Nanobody mutations against a translation elongation factor-like protein from the Parcubacteria group

This site posed a problem of mixed chemistry. Its strands and loops placed acidic side chains beside small hydrophobic residues, aromatic rings and exposed backbone. A binder had to cover the nonpolar patches without stranding charges or hydrogen-bonding groups away from water.

Target sequence: MEKEIGKVVHYFDHVQAAVVALTADLKIGDTVKFVRHDEEVFHQKVESMQIEHKAVTEAKAGEETAIKVEHKVKQGTIVYKIEE

Starting nanobody: QVQLQESGGGLVQAGDSLRLSCTTSGSIFSRLAMGWFRQAPGEEREFGASILPDGDTLYADSVKGRFTISRDNAKNTVYLQMNSLKAEDTAVYYCAAKIRDPRILGNRYKYWGQGTQVTVSS

The two are predicted to dock like this:
């Protein structure tokens, strides 16, 4: 089951981090799927999250969090949380 | 410094509509991401909607399809149009703002209004 949880609003190339504006809570260990034009680009486990250069273990809806990502993502990419 | 002032709250019946306004002070409105949050008695403050400087919008599932956030840069104002109101929408609604800074990995809303009460009776 998949729940839309945010949108990529920025990407930092040299640290491979996507900034996601959240519409639902997210935590370390969640599996997220990145989607453009209704097709999956990739999915991964959330293993690193930061807010304002501080590591966090969770981020709440309405916050922006930087997530270390395995692949470059574009602004506007929709992020889903995959639940078993 | 950014000052936020909400208005438009009140008592309405279930099924009614209501429009909230939030006026900002300061010269940087066009660089702000704006949001609406709400807090019911005994609950944590929860995200409702946000609008980015480029006009892109985001909504929590609980309000998606019923609430519309918009902005008017000429008036330094953000709006929340609330349709099909339900008793569970009863809360204090807070306007919030943040400045986007590309040097910072993620950021939080830093500026908050005083809140406006919305009460939906059945």

All structures here were predicted, and each effect on binding was inferred from those models rather than measured. Numbering runs sequentially along each chain.

The nanobody's third binding loop, CDR3, initially lay along target residues 51–53 and 62–66, while its CDR2 and framework reached target Glu4, Lys7 and Thr23. Each variant was compared with the parent, the best design up to that point. All mutations were in the binder.

1. Gly106Leu and Tyr109Phe changed CDR3, where the glycine had grazed target Val19, Glu52, Glu64 and Ala66 and the tyrosine had rested on target Gly62. The variant was a poorer predicted binder. Leu106 reached target Val19, Thr65 and Ala66, but the binder lost backbone hydrogen bonds to target Glu52 and His53. The added bulk may have displaced the loop.

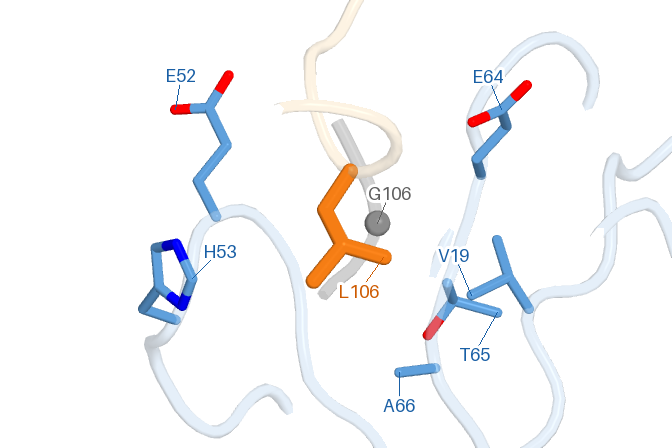
Gly106Leu near target Val19, Thr65 and Ala66, with the old side chain gray, the new one orange and target residues blue. Each close-up shows one of several predicted models, with close polar atoms joined by dashes; the text goes by what most predictions agree on, which may be fewer bonds.

2. Arg108Leu replaced a CDR3 arginine that lay against target Ile51 and formed a salt bridge with target Glu63. This was predicted to impair binding. Leucine kept the Ile51 contact but could not pair with the acid, and binder Asn107 lost its backbone bond to target Glu64. Nonpolar contact alone seemed insufficient here.

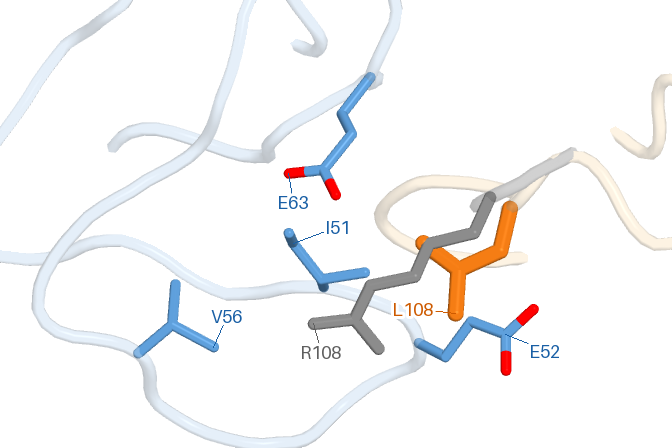
Arg108Leu beside target Ile51, Glu52 and Glu63.

3. Arg100Tyr removed a CDR3 salt bridge to target Glu64, while Leu105Gly removed a side chain touching target Phe12, His53 and Ala66. Predicted binding was about unchanged. Both new residues made only glancing contact, though binder Pro102 gained contact with target His10 and binder Ile104 took over a backbone bond to target His53. Those adjustments may have offset the losses.

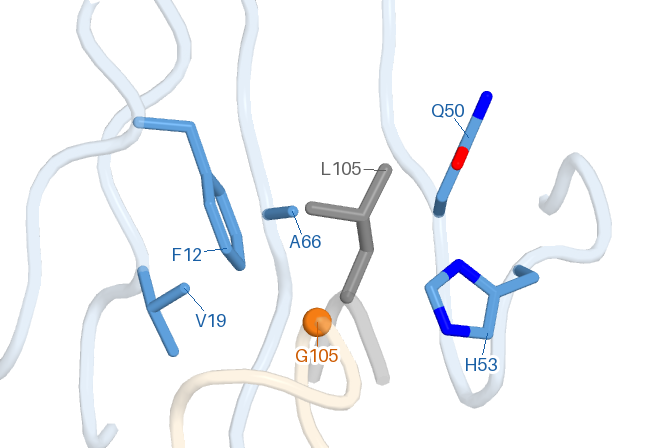
Leu105Gly among target Phe12, His53 and Ala66.

4. Arg108Gly and Tyr109Phe altered the residues facing target Ile51 and Glu63, and target Gly62, respectively. The pair was expected to hurt. Phe109 still covered Gly62, whereas Gly108 gave up both the packing and the salt bridge, making the missing arginine the likelier cause.

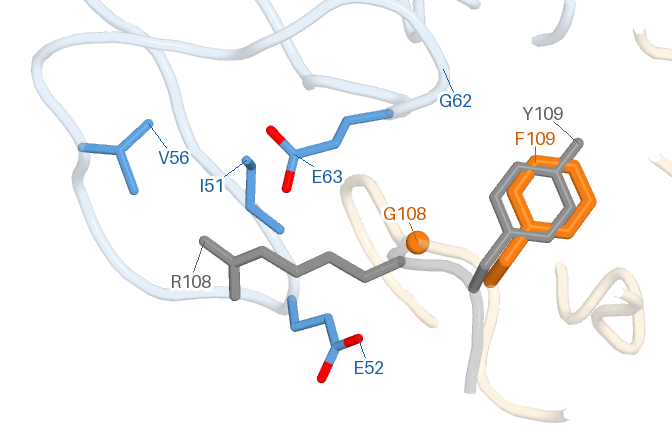
Arg108Gly and Tyr109Phe near target Ile51, Gly62 and Glu63.

5. Gly106Asp and Tyr109Ser replaced the glycine near target Glu52 and Glu64 and the ring over target Gly62. This variant was a far poorer predicted binder. No reliable binding geometry emerged, so its contacts could not be read. Adding an acid among acids and removing an aromatic ring were both plausible liabilities.

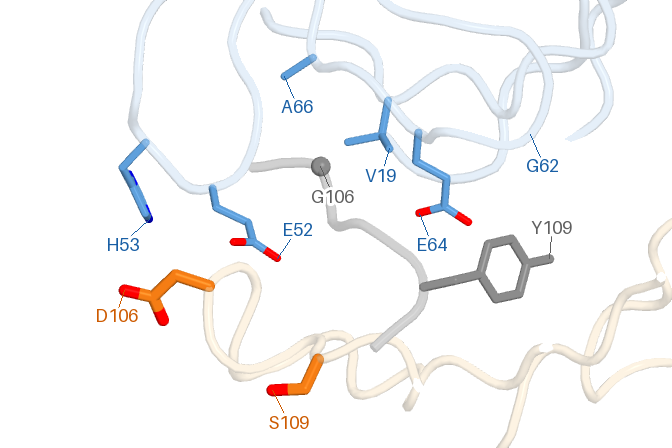
Gly106Asp and Tyr109Ser laid onto the parent's pose, near target Glu52, Gly62 and Glu64.

6. Pro102His changed a CDR3 proline that only brushed target Phe12, and Tyr109Phe removed the hydroxyl from the ring on target Gly62. Together they were predicted to improve binding, and the variant became the parent. His102 settled against target His10 while Phe109 kept its predecessor's contact. The added ring contact offered a likely explanation, although neither mutation was tested alone.

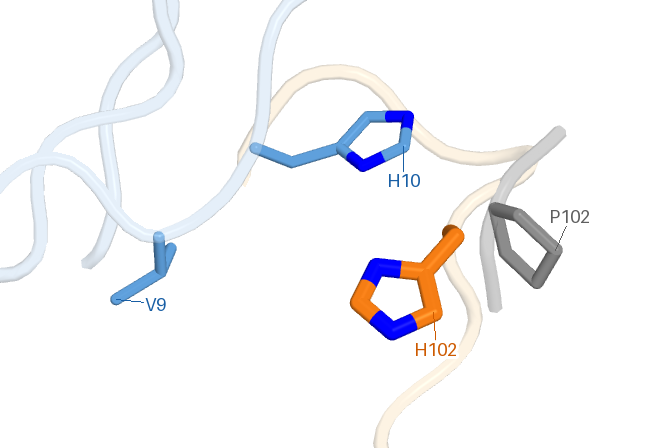
Pro102His beside target Val9 and His10.

7. Arg108Ser shortened the side chain spanning target Ile51 and Glu63. It was expected to hurt. Serine made a backbone hydrogen bond to target Glu52 but lost both of those contacts, suggesting that a small polar group could not stand in for arginine's reach and charge.

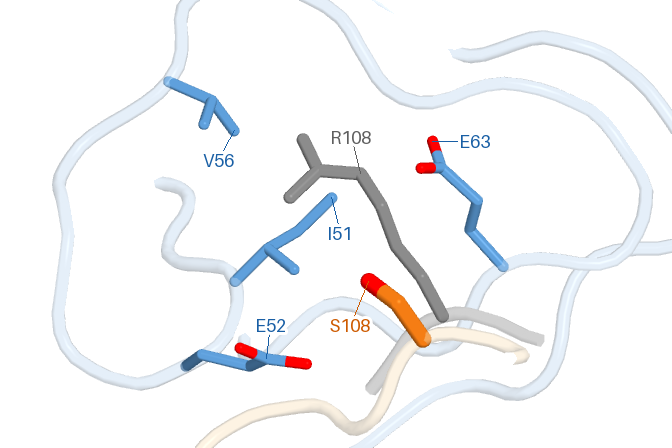
Arg108Ser near target Ile51, Glu52 and Glu63.

8. Arg100Tyr and Asn107Val changed two CDR3 partners of target Glu64, one salt-bridged to it and the other bonded backbone to backbone. Binding was predicted to be greatly impaired. Both interactions disappeared, as did the backbone bond from binder Arg103 to target His53. Since Arg100Tyr had been tolerated in variant 3, the branched valine may have distorted the loop, though the differing backgrounds left this uncertain.

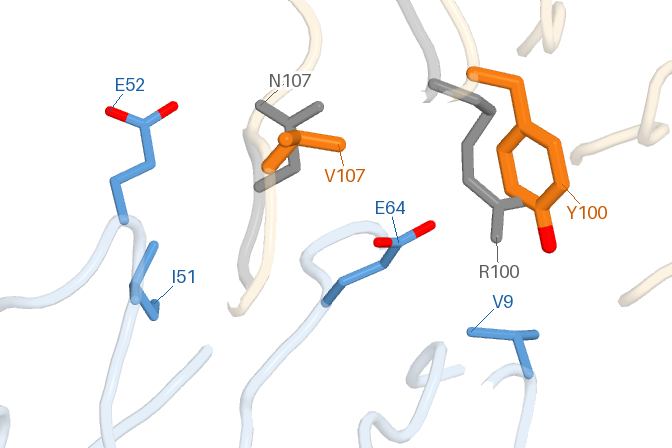
Asn107Val and Arg100Tyr near target Val9, Glu52 and Glu64.

9. Tyr59Leu altered a CDR2 residue at the fringe of target Thr23, and Arg100Lys altered the salt bridge partner of target Glu64. The result was a poorer predicted binder. Leu59 stayed peripheral, Lys100 found no lasting partner, and binder Asp56 lost its packing against target Lys7. Retaining the charge had not preserved the bridge, but either mutation could have been responsible.

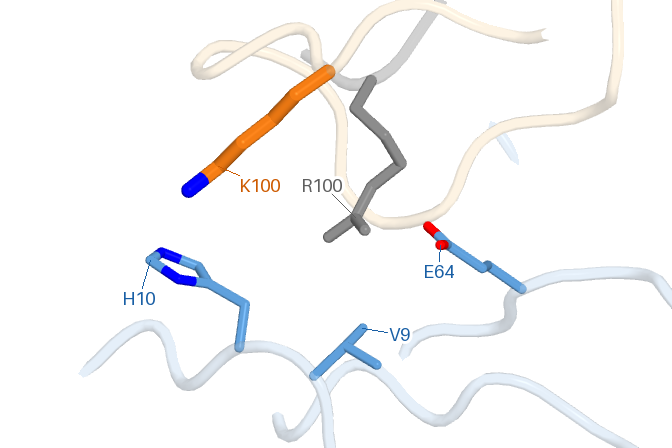
Arg100Lys near target Val9, His10 and Glu64.

10. Leu52Ile and Asp54Ser changed CDR2 residues that lightly touched target Val9 and Gln75, respectively. They were expected to hurt severely. Neither replacement held a contact, and binder Asp56 lost its salt bridge to target Lys7. One or both original residues may have shaped CDR2 to present that aspartate.

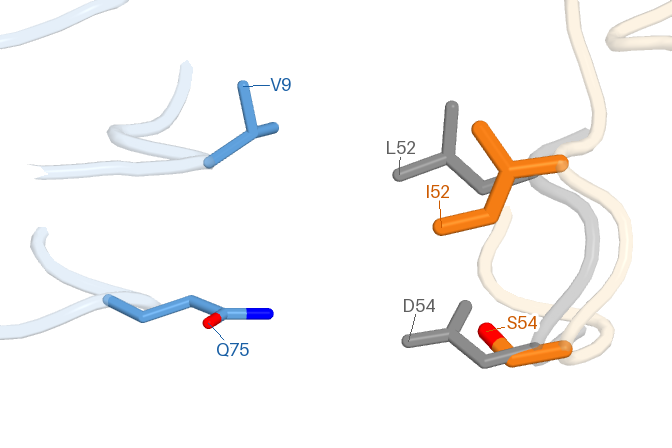
Leu52Ile and Asp54Ser near target Val9 and Gln75.

11. Leu105Tyr enlarged the residue against target Phe12, His53 and Ala66, and Asn107Tyr enlarged the one bonded to the target Glu64 backbone. Predicted binding stayed roughly level. Tyr107 kept that bond, while Tyr105 touched target Phe12 and Val19. Backbone bonds to target Glu52 and His53 were lost, perhaps cancelling any benefit from the larger rings.

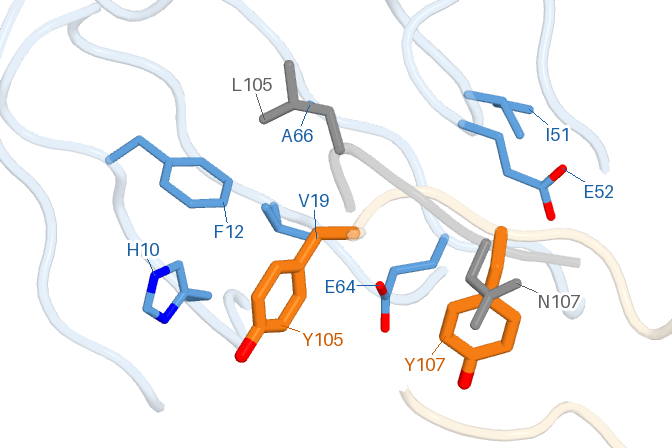
Leu105Tyr and Asn107Tyr near target Phe12, Val19 and Glu64.

12. Ile104Met changed a CDR3 residue resting on target Glu52, alongside Leu105Tyr at the Phe12, His53 and Ala66 patch of the target. This combination was a better predicted binder and was carried forward. Met104 lay against target Glu52 and His53 and bonded to both backbones. Tyr105 retained leucine's contacts and added target Gln50. Its different seating from variant 11 suggested that it depended on its neighbors, with unbranched methionine possibly easing the backbone pairing.

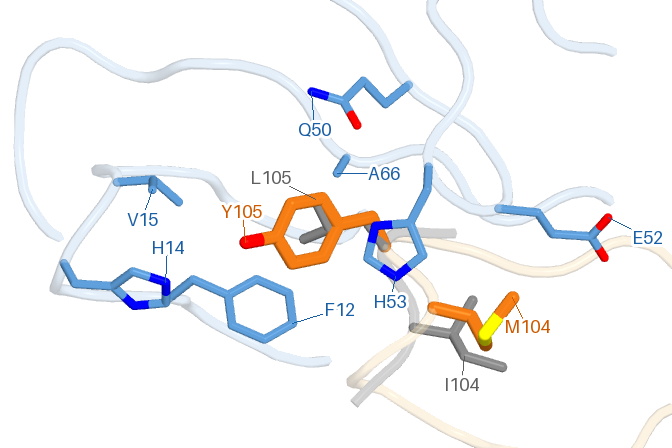
Leu105Tyr and Ile104Met among target Phe12, Gln50, Glu52 and His53.

13. Asp54Gly and Leu58Met altered CDR2, where the aspartate skimmed target Gln75 and the leucine covered target Ala21 and Thr23. They were predicted to impair binding. Met58 kept the same partners and Gly54 had no persistent contact, so the contacts offered little explanation.

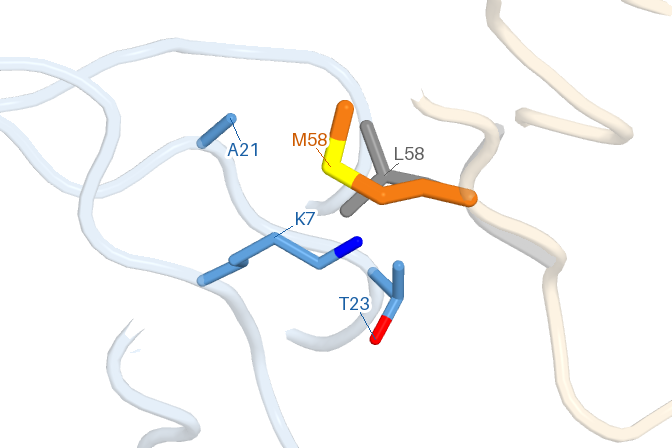
Leu58Met beside target Lys7, Ala21 and Thr23.

14. Tyr59Asn revisited the edge of target Thr23, while Tyr105Arg replaced the ring against target Phe12, Gln50, His53 and Ala66. The pair was expected to hurt. Arg105 kept Phe12 and His53 and reached target Val15, but left Gln50 and Ala66. Asn59 stayed marginal, while neighboring binder Leu58 lost target Ala21. Reduced packing in either loop could have accounted for the decline.

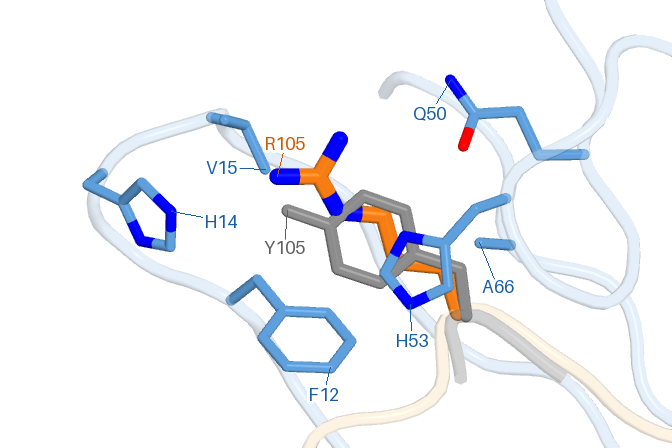
Tyr105Arg near target Phe12, Val15, Gln50 and His53.

15. Leu52Phe enlarged the CDR2 residue that had scarcely reached target Val9. This single mutation was predicted to improve binding and entered the parent. The ring sat against Val9, apparently filling nonpolar space that leucine had left open. Binder Phe37 and Leu58 also gained contact with target Gly62 and Lys7, respectively, although binder Arg108 lost a backbone bond to target Glu52.

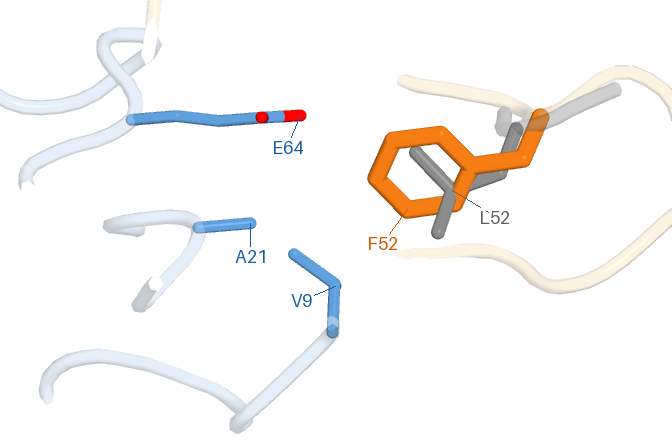
Leu52Phe near target Val9, Ala21 and Glu64.

16. Arg100Asn removed a side chain touching target Val9 and salt-bridged to target Glu64, and Arg103Gly trimmed a CDR3 residue whose backbone bonded to target His53. The variant was a better predicted binder and became the parent. Asn100 had no stable contact, and Gly103 kept the backbone bond. Binder His102 now touched Val9, and both it and binder Asn107 hydrogen-bonded to Glu64. These neighbors seemed to take over the arginine's role, though the two mutations' contributions could not be separated.

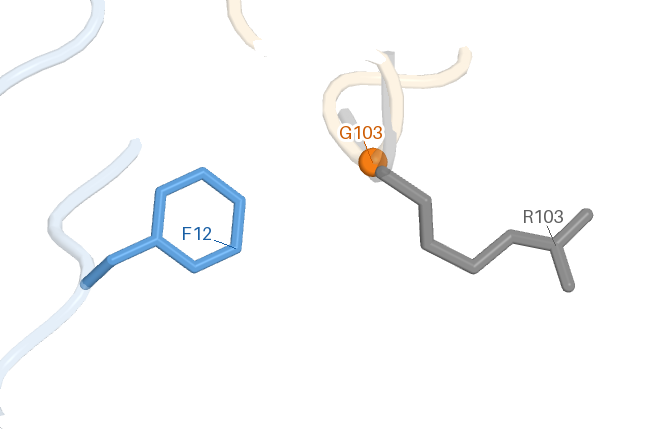
Arg103Gly near target Phe12.

17. Tyr105Ile replaced the ring contacting target Phe12, Val15, Gln50, His53 and Ala66, while Arg108Lys replaced the arginine now bridging target Glu52 and Glu63. Together they were predicted to impair binding sharply. Ile105 lost Val15 and Ala66, and Lys108 kept its packing but formed neither salt bridge. Backbone bonds from binder Gly103 and Met104 were also lost. Reduced coverage and the absence of arginine's broad charged group probably both mattered.

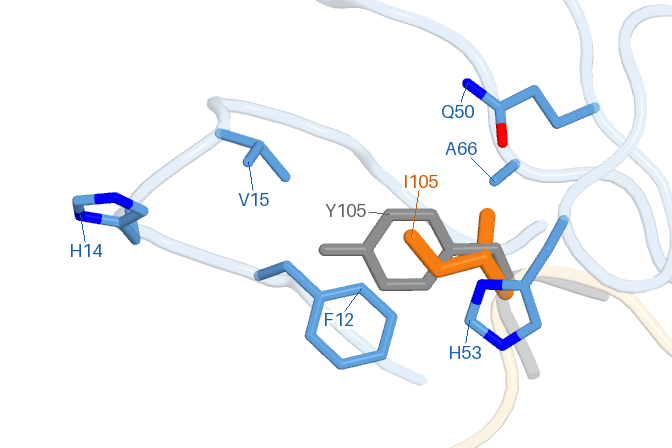
Tyr105Ile among target Phe12, Val15, Gln50, His53 and Ala66.

Variant 16 was the best overall, a far better predicted binder than the start, with a confidently modelled interface. It carried Leu52Phe, Arg100Asn, Pro102His, Arg103Gly, Ile104Met, Leu105Tyr and Tyr109Phe.

Final sequence: QVQLQESGGGLVQAGDSLRLSCTTSGSIFSRLAMGWFRQAPGEEREFGASIFPDGDTLYADSVKGRFTISRDNAKNTVYLQMNSLKAEDTAVYYCAAKINDHGMYGNRFKYWGQGTQVTVSS

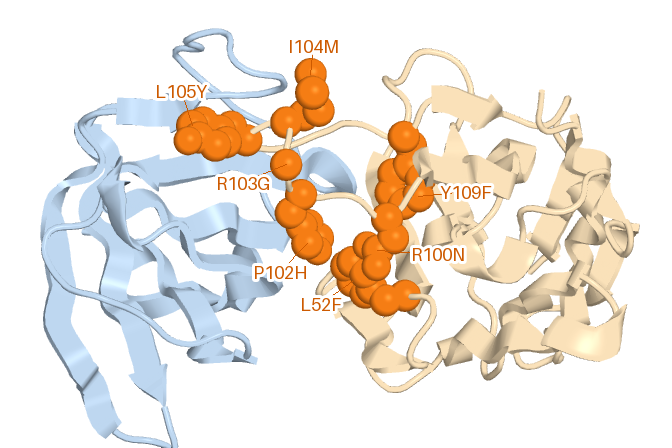
The final complex, with the target pale blue, the binder pale orange and side chains differing from the start as orange spheres.

The predictions favored a CDR3 whose backbone paired with target Glu52, His53 and Glu64, supported by binder Met104, Gly106 and Asn107. Arginine at binder position 108 was the clearest side-chain preference, covering target Ile51 while bridging target Glu52 and Glu63. Target Glu64 was served by binder Lys98 and by hydrogen bonds from binder His102 and Asn107, leaving Arg100 dispensable in that setting.

The models also favored rings on the binder: Phe52 against target Val9, His102 against target Val9 and His10, Tyr105 across the patch around target Phe12, and Phe109 over target Gly62. Only Phe52 had its predicted benefit isolated. Binder Asp56 and Lys64 paired with target Lys7 and Glu4, while binder Phe47 and Leu58 covered target Thr23.

Above all, the predictions argued against replacing binder Arg108, even with lysine. On evidence from paired mutations only, they also discouraged bulk or acid at binder position 106, valine at 107, and replacing binder Asp54 or Tyr59 despite their slight contacts.